# Mutating a minibinder against Cmr5

The target is the CRISPR type III-B/RAMP module-associated protein Cmr5, from Chloroflexota.

Target sequence: MKTIEQELAKQVYDRVETFAEAHPVKDCPERKKYGGLAHKLPILVRTAGLAEALAFAQSRKKDEHRDKMLDDLAQALGKTDRNALADASRRAGLQEYVRLTRRTMLALKWFKRFAQSVLEVEATDEGDERGGS

Starting binder sequence: MEYIYILLNKKGHLIEFDDEEEAKEFKEKNKGEKLTLFKISKELFEEFLEKNSGITYEEFRSNEGKKLRKELIKLAKKLQ

This is the structural model for those sequences.
């Protein structure tokens, strides 16, 4: 029997592994952008809130690999894509918003872990996820 | 009794932590956000969320939700 956390870990792992196979060169910019967002997004959710963090992540300079990370996150959470996840976060009732935030933070824990272990991207590695640098 | 630690700012942003020291460190690193730290039992917080299931998150963060945010903090303090 799988727990909710075990199923989420599998959903995240499969997506990160697929990304790693598509971008097999370690230290490549693609991995740094994807993995860099995986490290930064939990911080953004905590500082700005889920809805604002998702909006902020999408308002930066467009990058298909950061967008892929957001789509992978959304799909791991059972949403069609990053826009559907963002829409859900903006329209949720209070109880649903808190629950969605909990599931998102749990998924991001796995994204961060697999960014380190599968993509070999550390929290200090530079993916251009911020507008000023 | 299981507790969570909550940081809540004036914009109504609500942040949950399982660990008190992590919540304190976050508050210290983000002093400009004017975060209020409190702990609440998981059971009581879930009851709060269920009692207020008719409000949207946007309403909770709005000026209209200000009393509700204050009530949450007050509710948490009753148990301390």
């Amino acid at each position: 029997m799988k727990t909710i956390e075990q199923e989420l870990a599998k959903q995240v792992y499969d997506r990160v592994e697929t990304f790693a196979e598509a971008h097999p060169v370690k230290d490549c910019p693609e991995r740094k952008k994807y993995g860099g967002l995986a490290h930064k997004l939990p911080i953004l959710v905590r500082t700005a809130g889920l809805a604002e963090a998702l909006a902020f992540a999408q308002s930066r300079k467009k990058d298909e690999h950061r967008d892929k990370m957001l789509d992978d996150l959304a799909q791991a959470l059972g949403k069609t894509d990053r826009n559907a996840l963002a829409d859900a976060s903006r329209r949720a009732g209070l109880q649903e918003y808190v629950r969605l935030t909990r599931r998102t933070m749990l998924a991001l824990k796995w994204f961060k872990r697999f960014a380190q272990s599968v993509l070999e991207v550390e929290a200090t590695d530079e993916g251009d996820e911020r507008g000023g640098s | 009794m299981e507790y969570i630690y909550i940081l809540l700012n004036k914009k109504g942003h609500l942040i949950e932590f399982d660990d008190e020291e992590e919540a304190k460190e976050f508050k210290e690193k983000n002093k400009g956000e004017k975060l209020t730290l409190f702990k609440i039992s998981k059971e009581l917080f879930e009851e709060f969320l269920e009692k207020n299931s008719g409000i949207t998150y946007e309403e909770f963060r709005s000026n209209e939700g200000k009393k509700l945010r204050k009530e949450l903090i007050k509710l948490a303090k009753k148990l301390q």

Nothing here is measured: both the structures and the effects of mutations are computed predictions.

## The binder's later helices

Step 1. What does p.Asn63Asp do in the binder's fourth helix?

Prediction: The variant is predicted to bind about as well as the start. Neither side chain keeps up a contact with the target, so the added charge probably has little to act on. The starting sequence remains the working design.

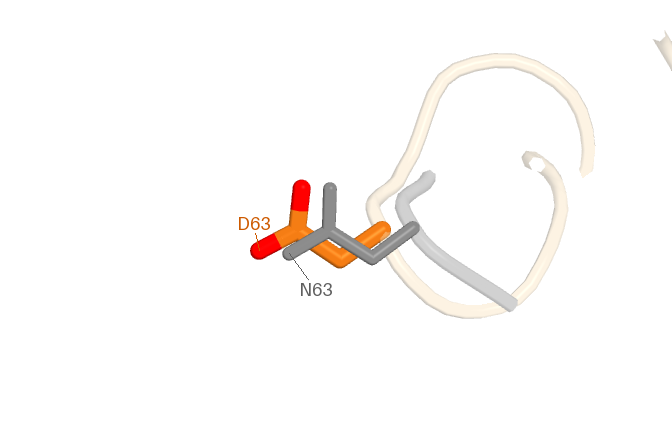
Close-up of p.Asn63Asp, with the old side chain in gray and the new in orange; target residues, blue in these views, are too distant to appear here. Only one of the repeated predictions is pictured each time, with dashes for its possible hydrogen bonds; only those that persist from model to model count as bonds in the text.

Step 2. How does p.Asn52Tyr fare in the second helix?

Prediction: It is predicted to bind worse and is dropped. Asparagine and tyrosine both only graze the target's Leu94, but the binder's Ile55 and Tyr57 stop resting against that leucine. The larger ring may disturb its neighbors in this setting.

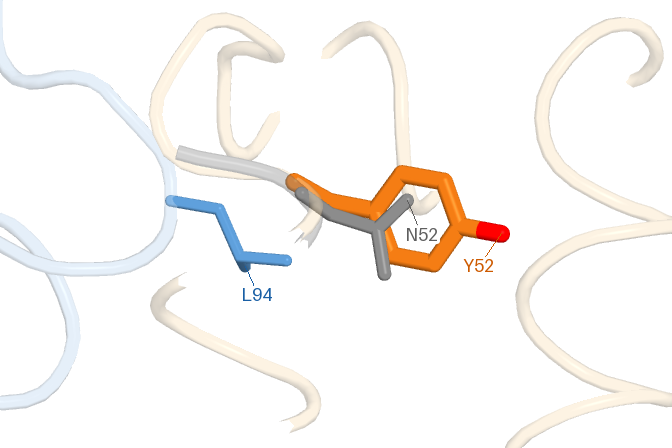
The mutation p.Asn52Tyr beside the target's Leu94.

Step 3. What about p.Glu28Lys/p.Leu49Ile/p.Asn52Tyr, across the first two helices?

Prediction: This combination is predicted to bind better, and all three mutations enter the working design. Binder position 28 stays clear of the target, Tyr52 still only brushes the target's Leu94, and Ile49 meets the target's Leu94, Gln95 and Val98 just as leucine did.

The gains lie nearby: binder Phe45 now rests on target Val98, and binder Phe48 on target Leu94, although binder Ile55 loses its packing there. Isoleucine branches closer to the backbone than leucine and may help these rings settle onto the hydrophobic surface, but this step cannot apportion the credit.

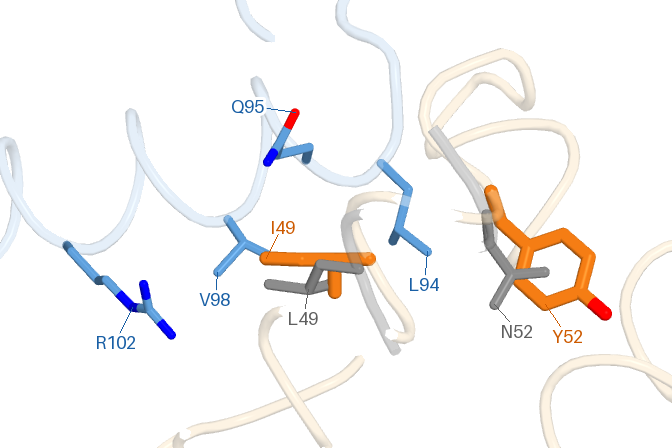
The mutations p.Leu49Ile/p.Asn52Tyr with the target's Leu94, Gln95, Val98 and Arg102.

Step 4. What follows from p.Tyr52Phe/p.Tyr57Phe/p.Arg61Asn, in the second and third helices?

Prediction: The variant is predicted to bind far worse and is set aside. In the working design, Tyr57 lies against the target's Leu94 and Tyr97 and shares a backbone hydrogen bond with its Ala92, while binder Arg61 forms a salt bridge with target Glu52. The mutations remove two hydroxyls and the charge behind that bridge. Any of these could matter, and the new complex is too uncertain to inspect.

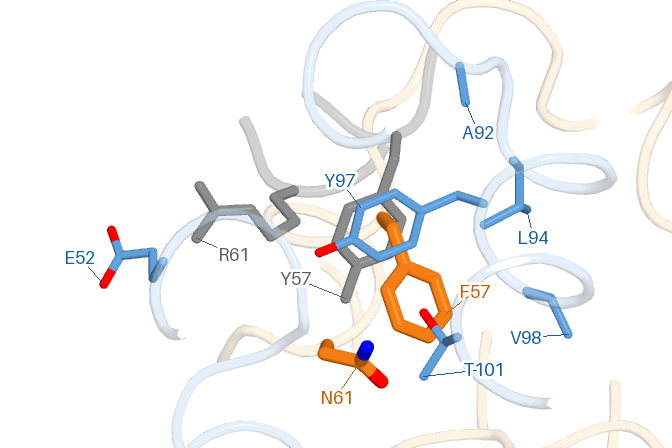
The mutations p.Tyr57Phe/p.Arg61Asn among target residues including Glu52, Ala92, Leu94 and Tyr97.

## The strands, helices and connecting loop

Step 5. How does the binder take p.Glu22Asp/p.Glu50Asp/p.Ile55Leu, in its first two helices and the loop after them?

Prediction: It is predicted to bind much more weakly, so the working design stands. Beforehand, binder Glu22 pairs with target Arg46, binder Glu50 leans on target Gln95, and binder Ile55 bonds backbone to backbone with target Leu94. Afterward, the binder cannot be placed reliably. Aspartate keeps the charge but shortens the reach, which might strain the salt bridge, though the three effects cannot be separated.

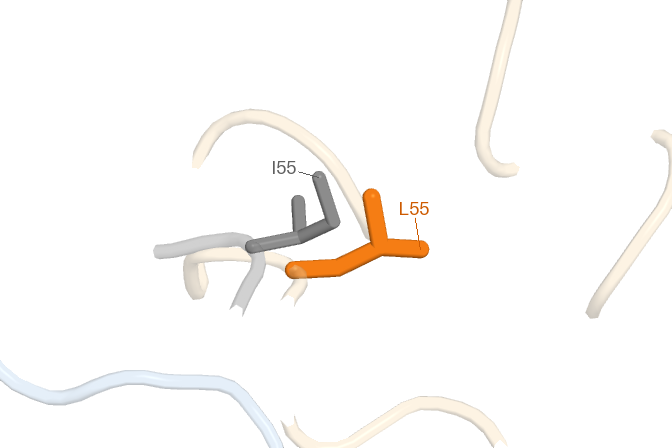
The mutation p.Ile55Leu, with no target residue near enough to draw.

Step 6. What happens with p.Ile4Val/p.Ile15Asp/p.Ile49Leu, in the first two strands and the second helix?

Prediction: This trio is predicted to bind far worse and is discarded. Binder Ile4 has no lasting target contact, Ile15 lies against the target's Arg46, and Ile49 covers the target's Leu94, Gln95 and Val98. An aspartate near an arginine might seem attractive, but aspartate is generally a poor fit for strands. That is only one candidate cause, since no dependable complex emerges.

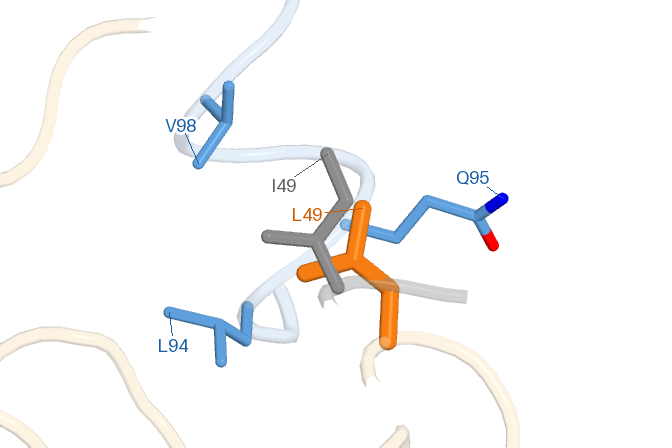
The mutation p.Ile49Leu facing the target's Leu94, Gln95 and Val98.

Step 7. What does p.Glu16Gly do in the second strand?

Prediction: The glycine variant is predicted to bind much more weakly, and Glu16 stays. The glutamate forms a salt bridge with the target's Arg102, and without it the binder's position becomes uncertain. Glycine removes the charge and makes the backbone more flexible, and both may contribute.

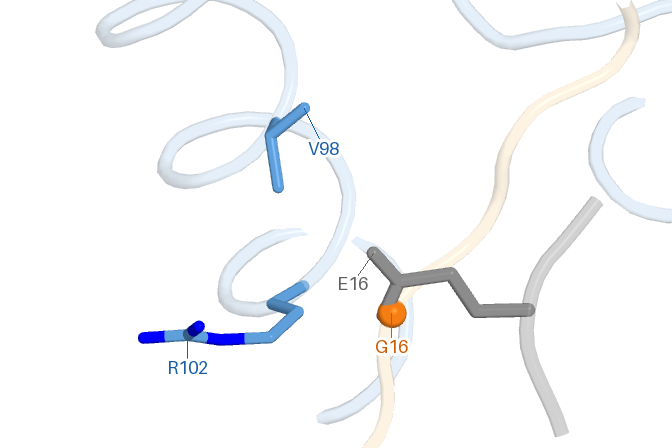
The mutation p.Glu16Gly near the target's Val98 and Arg102.

Step 8. And p.Phe60Leu, in the third helix?

Prediction: It is predicted to bind far worse and is not kept. Binder Phe60 presses against the target's Leu94, whereas the leucine variant has no trustworthy arrangement on the target. Both side chains are hydrophobic, which suggests that the ring's size or flat shape matters.

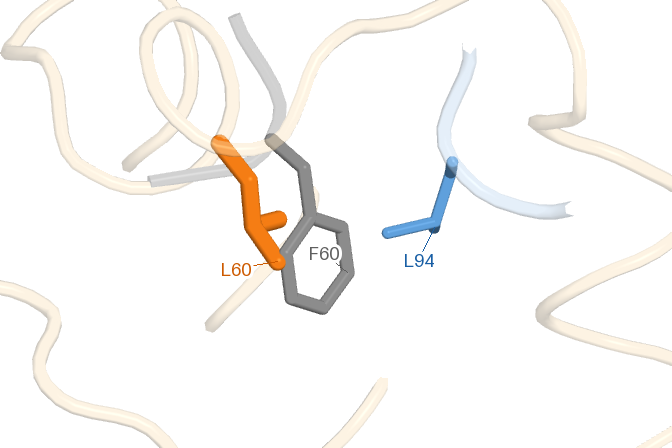
The mutation p.Phe60Leu next to the target's Leu94.

Step 9. What comes of p.Asn9Val/p.Phe17Asp/p.Ser53Trp, in the first two strands and a loop?

Prediction: The set is predicted to bind much more weakly and is left behind. Binder Asn9 makes no stable target contact, Phe17 rests on the target's Arg46, and Ser53 skims the target's Gly93, Leu94 and Gln95. Losing the ring beside Arg46 could hurt, as could forcing tryptophan into a serine's space. The modelled complex is too doubtful to distinguish these possibilities.

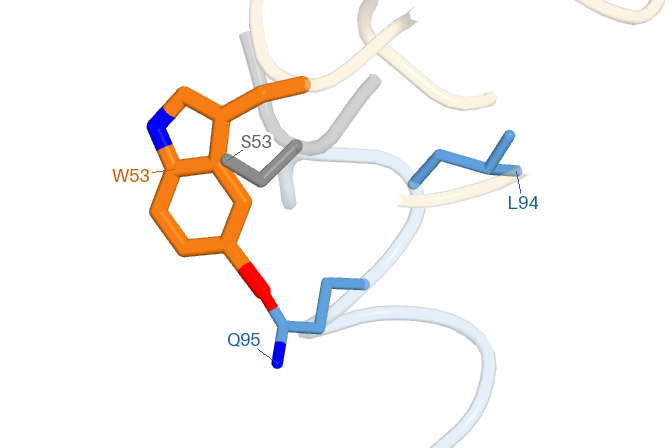
The mutation p.Ser53Trp with the target's Leu94 and Gln95.

Step 10. How does p.Ile49Leu/p.Glu50Ser/p.Asn63Lys fare in the second and fourth helices?

Prediction: This variant is predicted to bind worse, leaving the working design unchanged. Binder Leu49 meets the same target residues as isoleucine, and position 63 remains out of contact. The short Ser50 hardly reaches the target's Gln95, where glutamate had rested, and binder Phe26 loses touch with target Thr47. Looser packing may explain the decline, with no single mutation isolated.

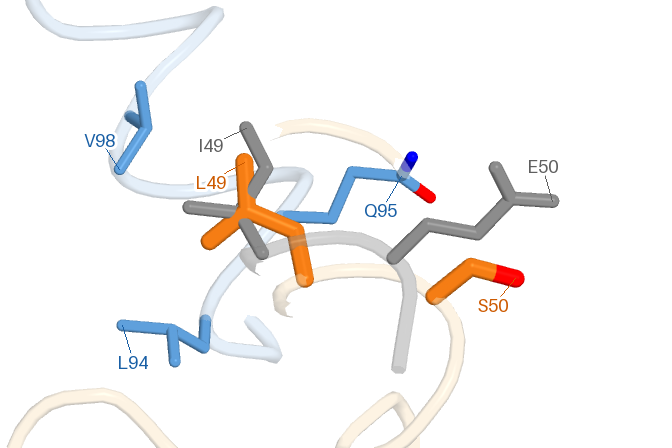
The mutations p.Ile49Leu/p.Glu50Ser opposite the target's Leu94, Gln95 and Val98.

## Facing the target's Arg46 and Leu94 patches

Step 11. What is the effect of p.His13Phe, in the second strand?

Prediction: The variant is predicted to bind far worse, so histidine is retained. Binder His13 hydrogen-bonds to the backbone of the target's Arg46 and sits against its Ala48. Phenylalanine offers a ring without the nitrogens needed for that bond, a plausible reason why no convincing complex is found.

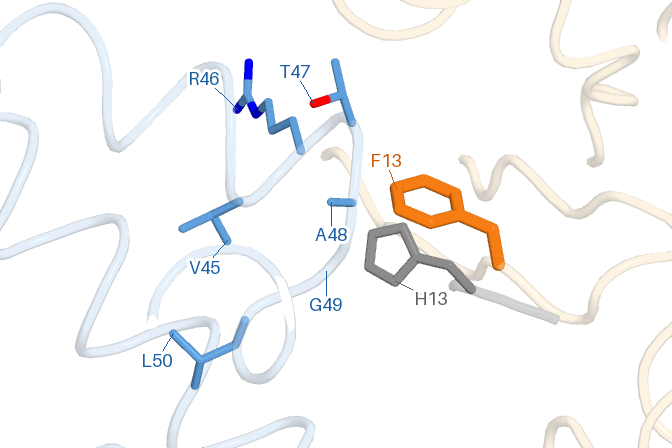
The p.His13Phe variant laid onto the earlier design's pose, with target residues Val45 through Leu50.

Step 12. What about p.Tyr52Arg, in the second helix?

Prediction: With arginine, the binder is predicted to bind much more weakly, and Tyr52 stays. The tyrosine makes only glancing contact with the target's Leu94, and the variant cannot be positioned with confidence. The contacts do not explain so large a loss.

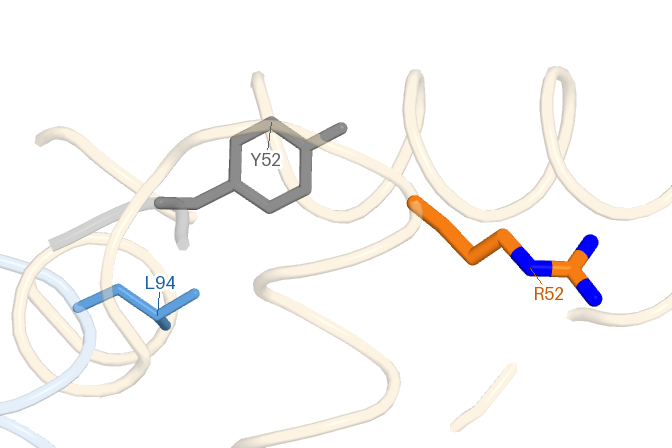
The p.Tyr52Arg variant overlaid on the earlier design's pose, beside the target's Leu94.

Step 13. How does p.Phe45Tyr fare in the same helix?

Prediction: It is predicted to bind far worse and is dropped. Binder Phe45 lies on the target's Val98, and adding a hydroxyl leaves the binding arrangement unresolved. A valine side chain offers no hydrogen-bond partner, so the polar group may be costly to bury, or may simply not fit.

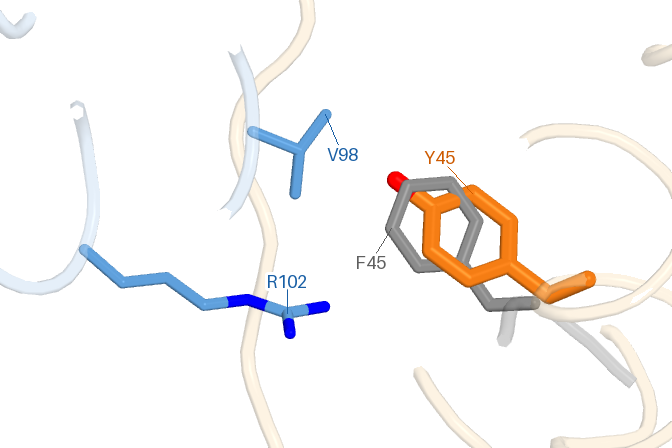
The mutation p.Phe45Tyr with the target's Val98 and Arg102.

Step 14. What does p.Ile15Leu do in the second strand?

Prediction: The swap is predicted to bind much more weakly and is not carried forward. Binder Ile15 nestles against the target's Arg46, while the leucine variant yields no reliable contacts to compare. Size and hydrophobicity hardly change, so shape is the likely issue. Isoleucine branches at its beta carbon, a feature that suits strands, and leucine branches one carbon farther out.

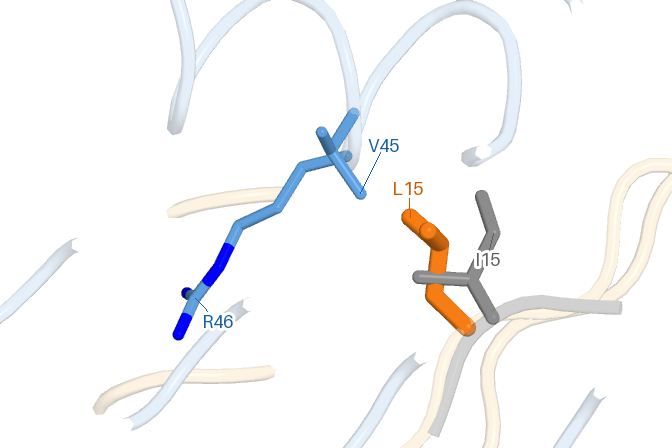
The mutation p.Ile15Leu beside the target's Val45 and Arg46.

Step 15. What happens with p.Glu22Thr, in the first helix?

Prediction: This variant is predicted to bind far worse, and Glu22 remains. Threonine is short and neutral, so it cannot reproduce the glutamate's salt bridge to the target's Arg46. The binder's placement becomes uncertain, as in the earlier combination containing aspartate here, suggesting a need for a long acidic side chain.

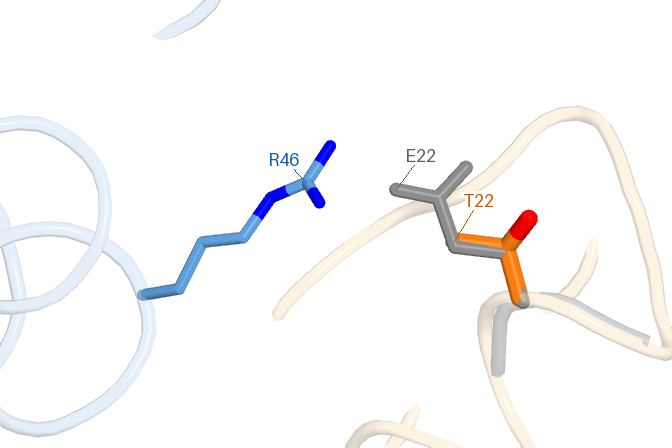
The p.Glu22Thr variant superimposed on the earlier design's pose, with the target's Arg46.

Step 16. What happens with p.Ile15Thr, in the second strand?

Prediction: The variant is predicted to bind more tightly and becomes the working design. Binder Thr15 keeps the packing against target Arg46 and adds a hydrogen bond to that residue's backbone. Threonine is beta-branched like isoleucine, unlike the leucine and aspartate tried here. It seems to preserve the useful shape while bringing a hydroxyl to a polar part of the target.

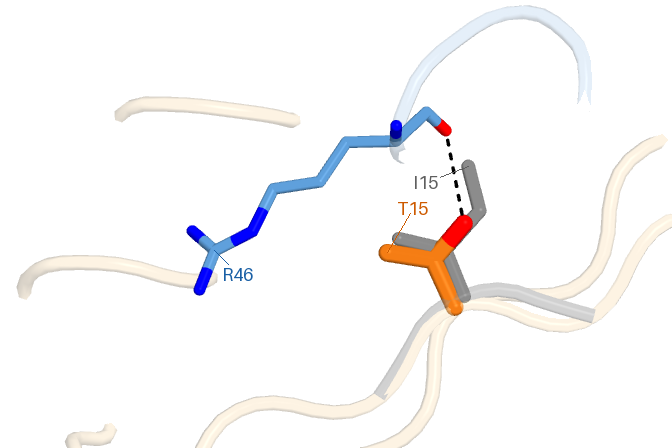
The mutation p.Ile15Thr next to the target's Arg46.

## The second helix, second strand and a binder loop

Step 17. What does p.Ile49Leu do alone in the second helix?

Prediction: It is predicted to bind worse, so Ile49 stays. Either side chain touches the target's Leu94, Gln95 and Val98, but with leucine, binder Phe45 leaves target Val98 and binder Glu22 loses its bridge to target Arg46. Binder Thr15 trades its bond to the Arg46 backbone for another to the same residue, and the backbone of binder Glu16 gains one too.

Those bonds apparently do not make up for the losses. With the mutation now isolated, isoleucine appears to help through the way it seats the surrounding interface.

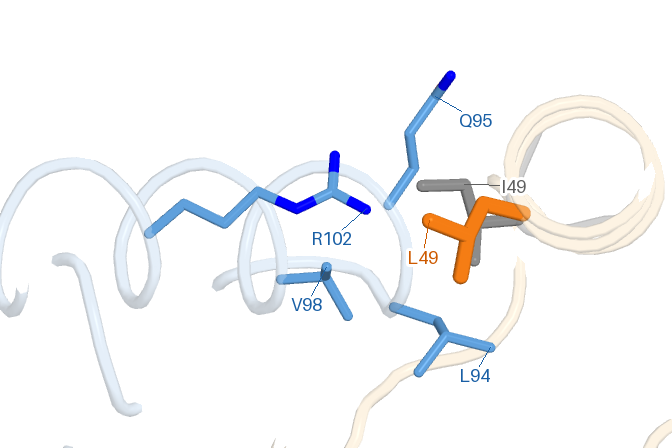
The mutation p.Ile49Leu with the target's Leu94, Gln95, Val98 and Arg102.

Step 18. How does p.Glu16Ser fare in the second strand?

Prediction: The serine variant is predicted to bind much more weakly and is set aside. Glutamate's packing and salt bridge with target Arg102 give way to a hydrogen bond, and the Ser16 backbone bonds to target Arg46. Binder Asp18 picks up a bridge to Arg102, and binder Thr15 again switches its bond to Arg46. However, the binder's Glu22 and Glu46 lose their bridges to the target's Arg46 and Arg102, respectively. Taken with the glycine result, this suggests that position 16 needs glutamate's charge, its length or both.

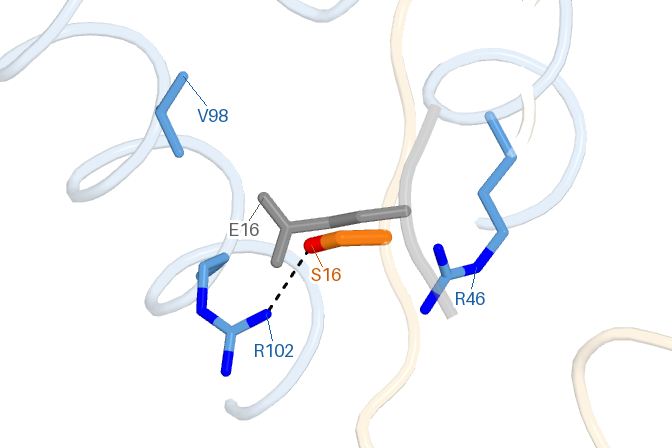
The mutation p.Glu16Ser among the target's Arg46, Val98 and Arg102.

Step 19. What does p.Lys34Phe do in a binder loop?

Prediction: It is predicted to bind better and joins the working design. Lysine has no settled target contact, whereas Phe34 rests against the target's Thr47. The backbone of binder Glu16 also gains a hydrogen bond to target Arg46, and binder Arg61 gains one to the backbone of target Ala48. The ring plausibly gives Thr47's methyl group a firmer surface than a flexible lysine can. Binder Thr15 loses its bond to the Arg46 backbone, so that bond appears dispensable here.

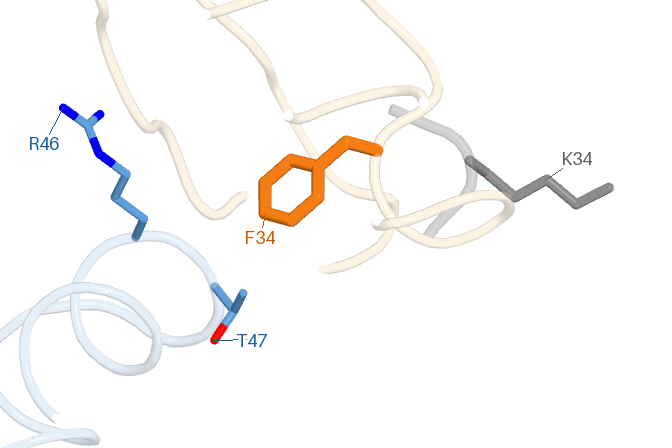
The mutation p.Lys34Phe with the target's Arg46 and Thr47, the old binder laid onto the new pose.

## The whole interface

The best design carries p.Ile15Thr/p.Glu28Lys/p.Lys34Phe/p.Leu49Ile/p.Asn52Tyr. It is predicted to bind far better than the start, and its interface is modelled with confidence.

Final binder sequence: MEYIYILLNKKGHLTEFDDEEEAKEFKKKNKGEFLTLFKISKELFEEFIEKYSGITYEEFRSNEGKKLRKELIKLAKKLQ

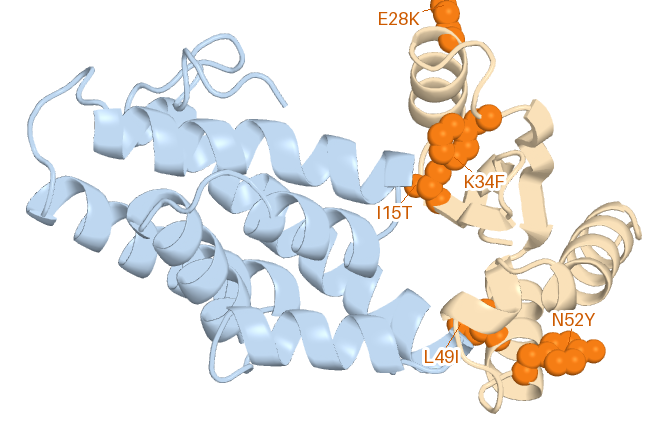
The final complex, with the target in pale blue, the binder in pale orange and the side chains that differ from the start as orange spheres.

Around the target's Arg46 and Thr47, the predictions favor a mix of polar bonds and close packing. On the binder, that means a hydrogen-bonding histidine at 13, a beta-branched residue at 15, preferably threonine, and phenylalanine at 34 along with Phe17 and Phe26. For the target's arginines, they favor long acidic side chains: binder Glu22 pairs with Arg46, binder Glu16 with Arg102, and binder Glu46, never itself mutated, with Arg99 and Arg102.

Over the target's Leu94 and Val98, the predictions favor closely fitted hydrophobic residues, supplied by the binder's Phe45, Phe48, Ile49 and Phe60. Backbone bonds from binder Ile55 and Tyr57, and the bridge from binder Arg61 to target Glu52, complete the interface, though these positions change only in combinations. Binder Lys28 and Tyr52 have no demonstrated advantage of their own over the starting residues.

The predictions disfavor small neutral residues at binder positions 16 and 22, phenylalanine at 13, tyrosine at 45, arginine at 52, and leucine at 15, 49 or 60. Several of these look like conservative swaps, but against this target a shifted branch or an extra hydroxyl is enough to weaken predicted binding.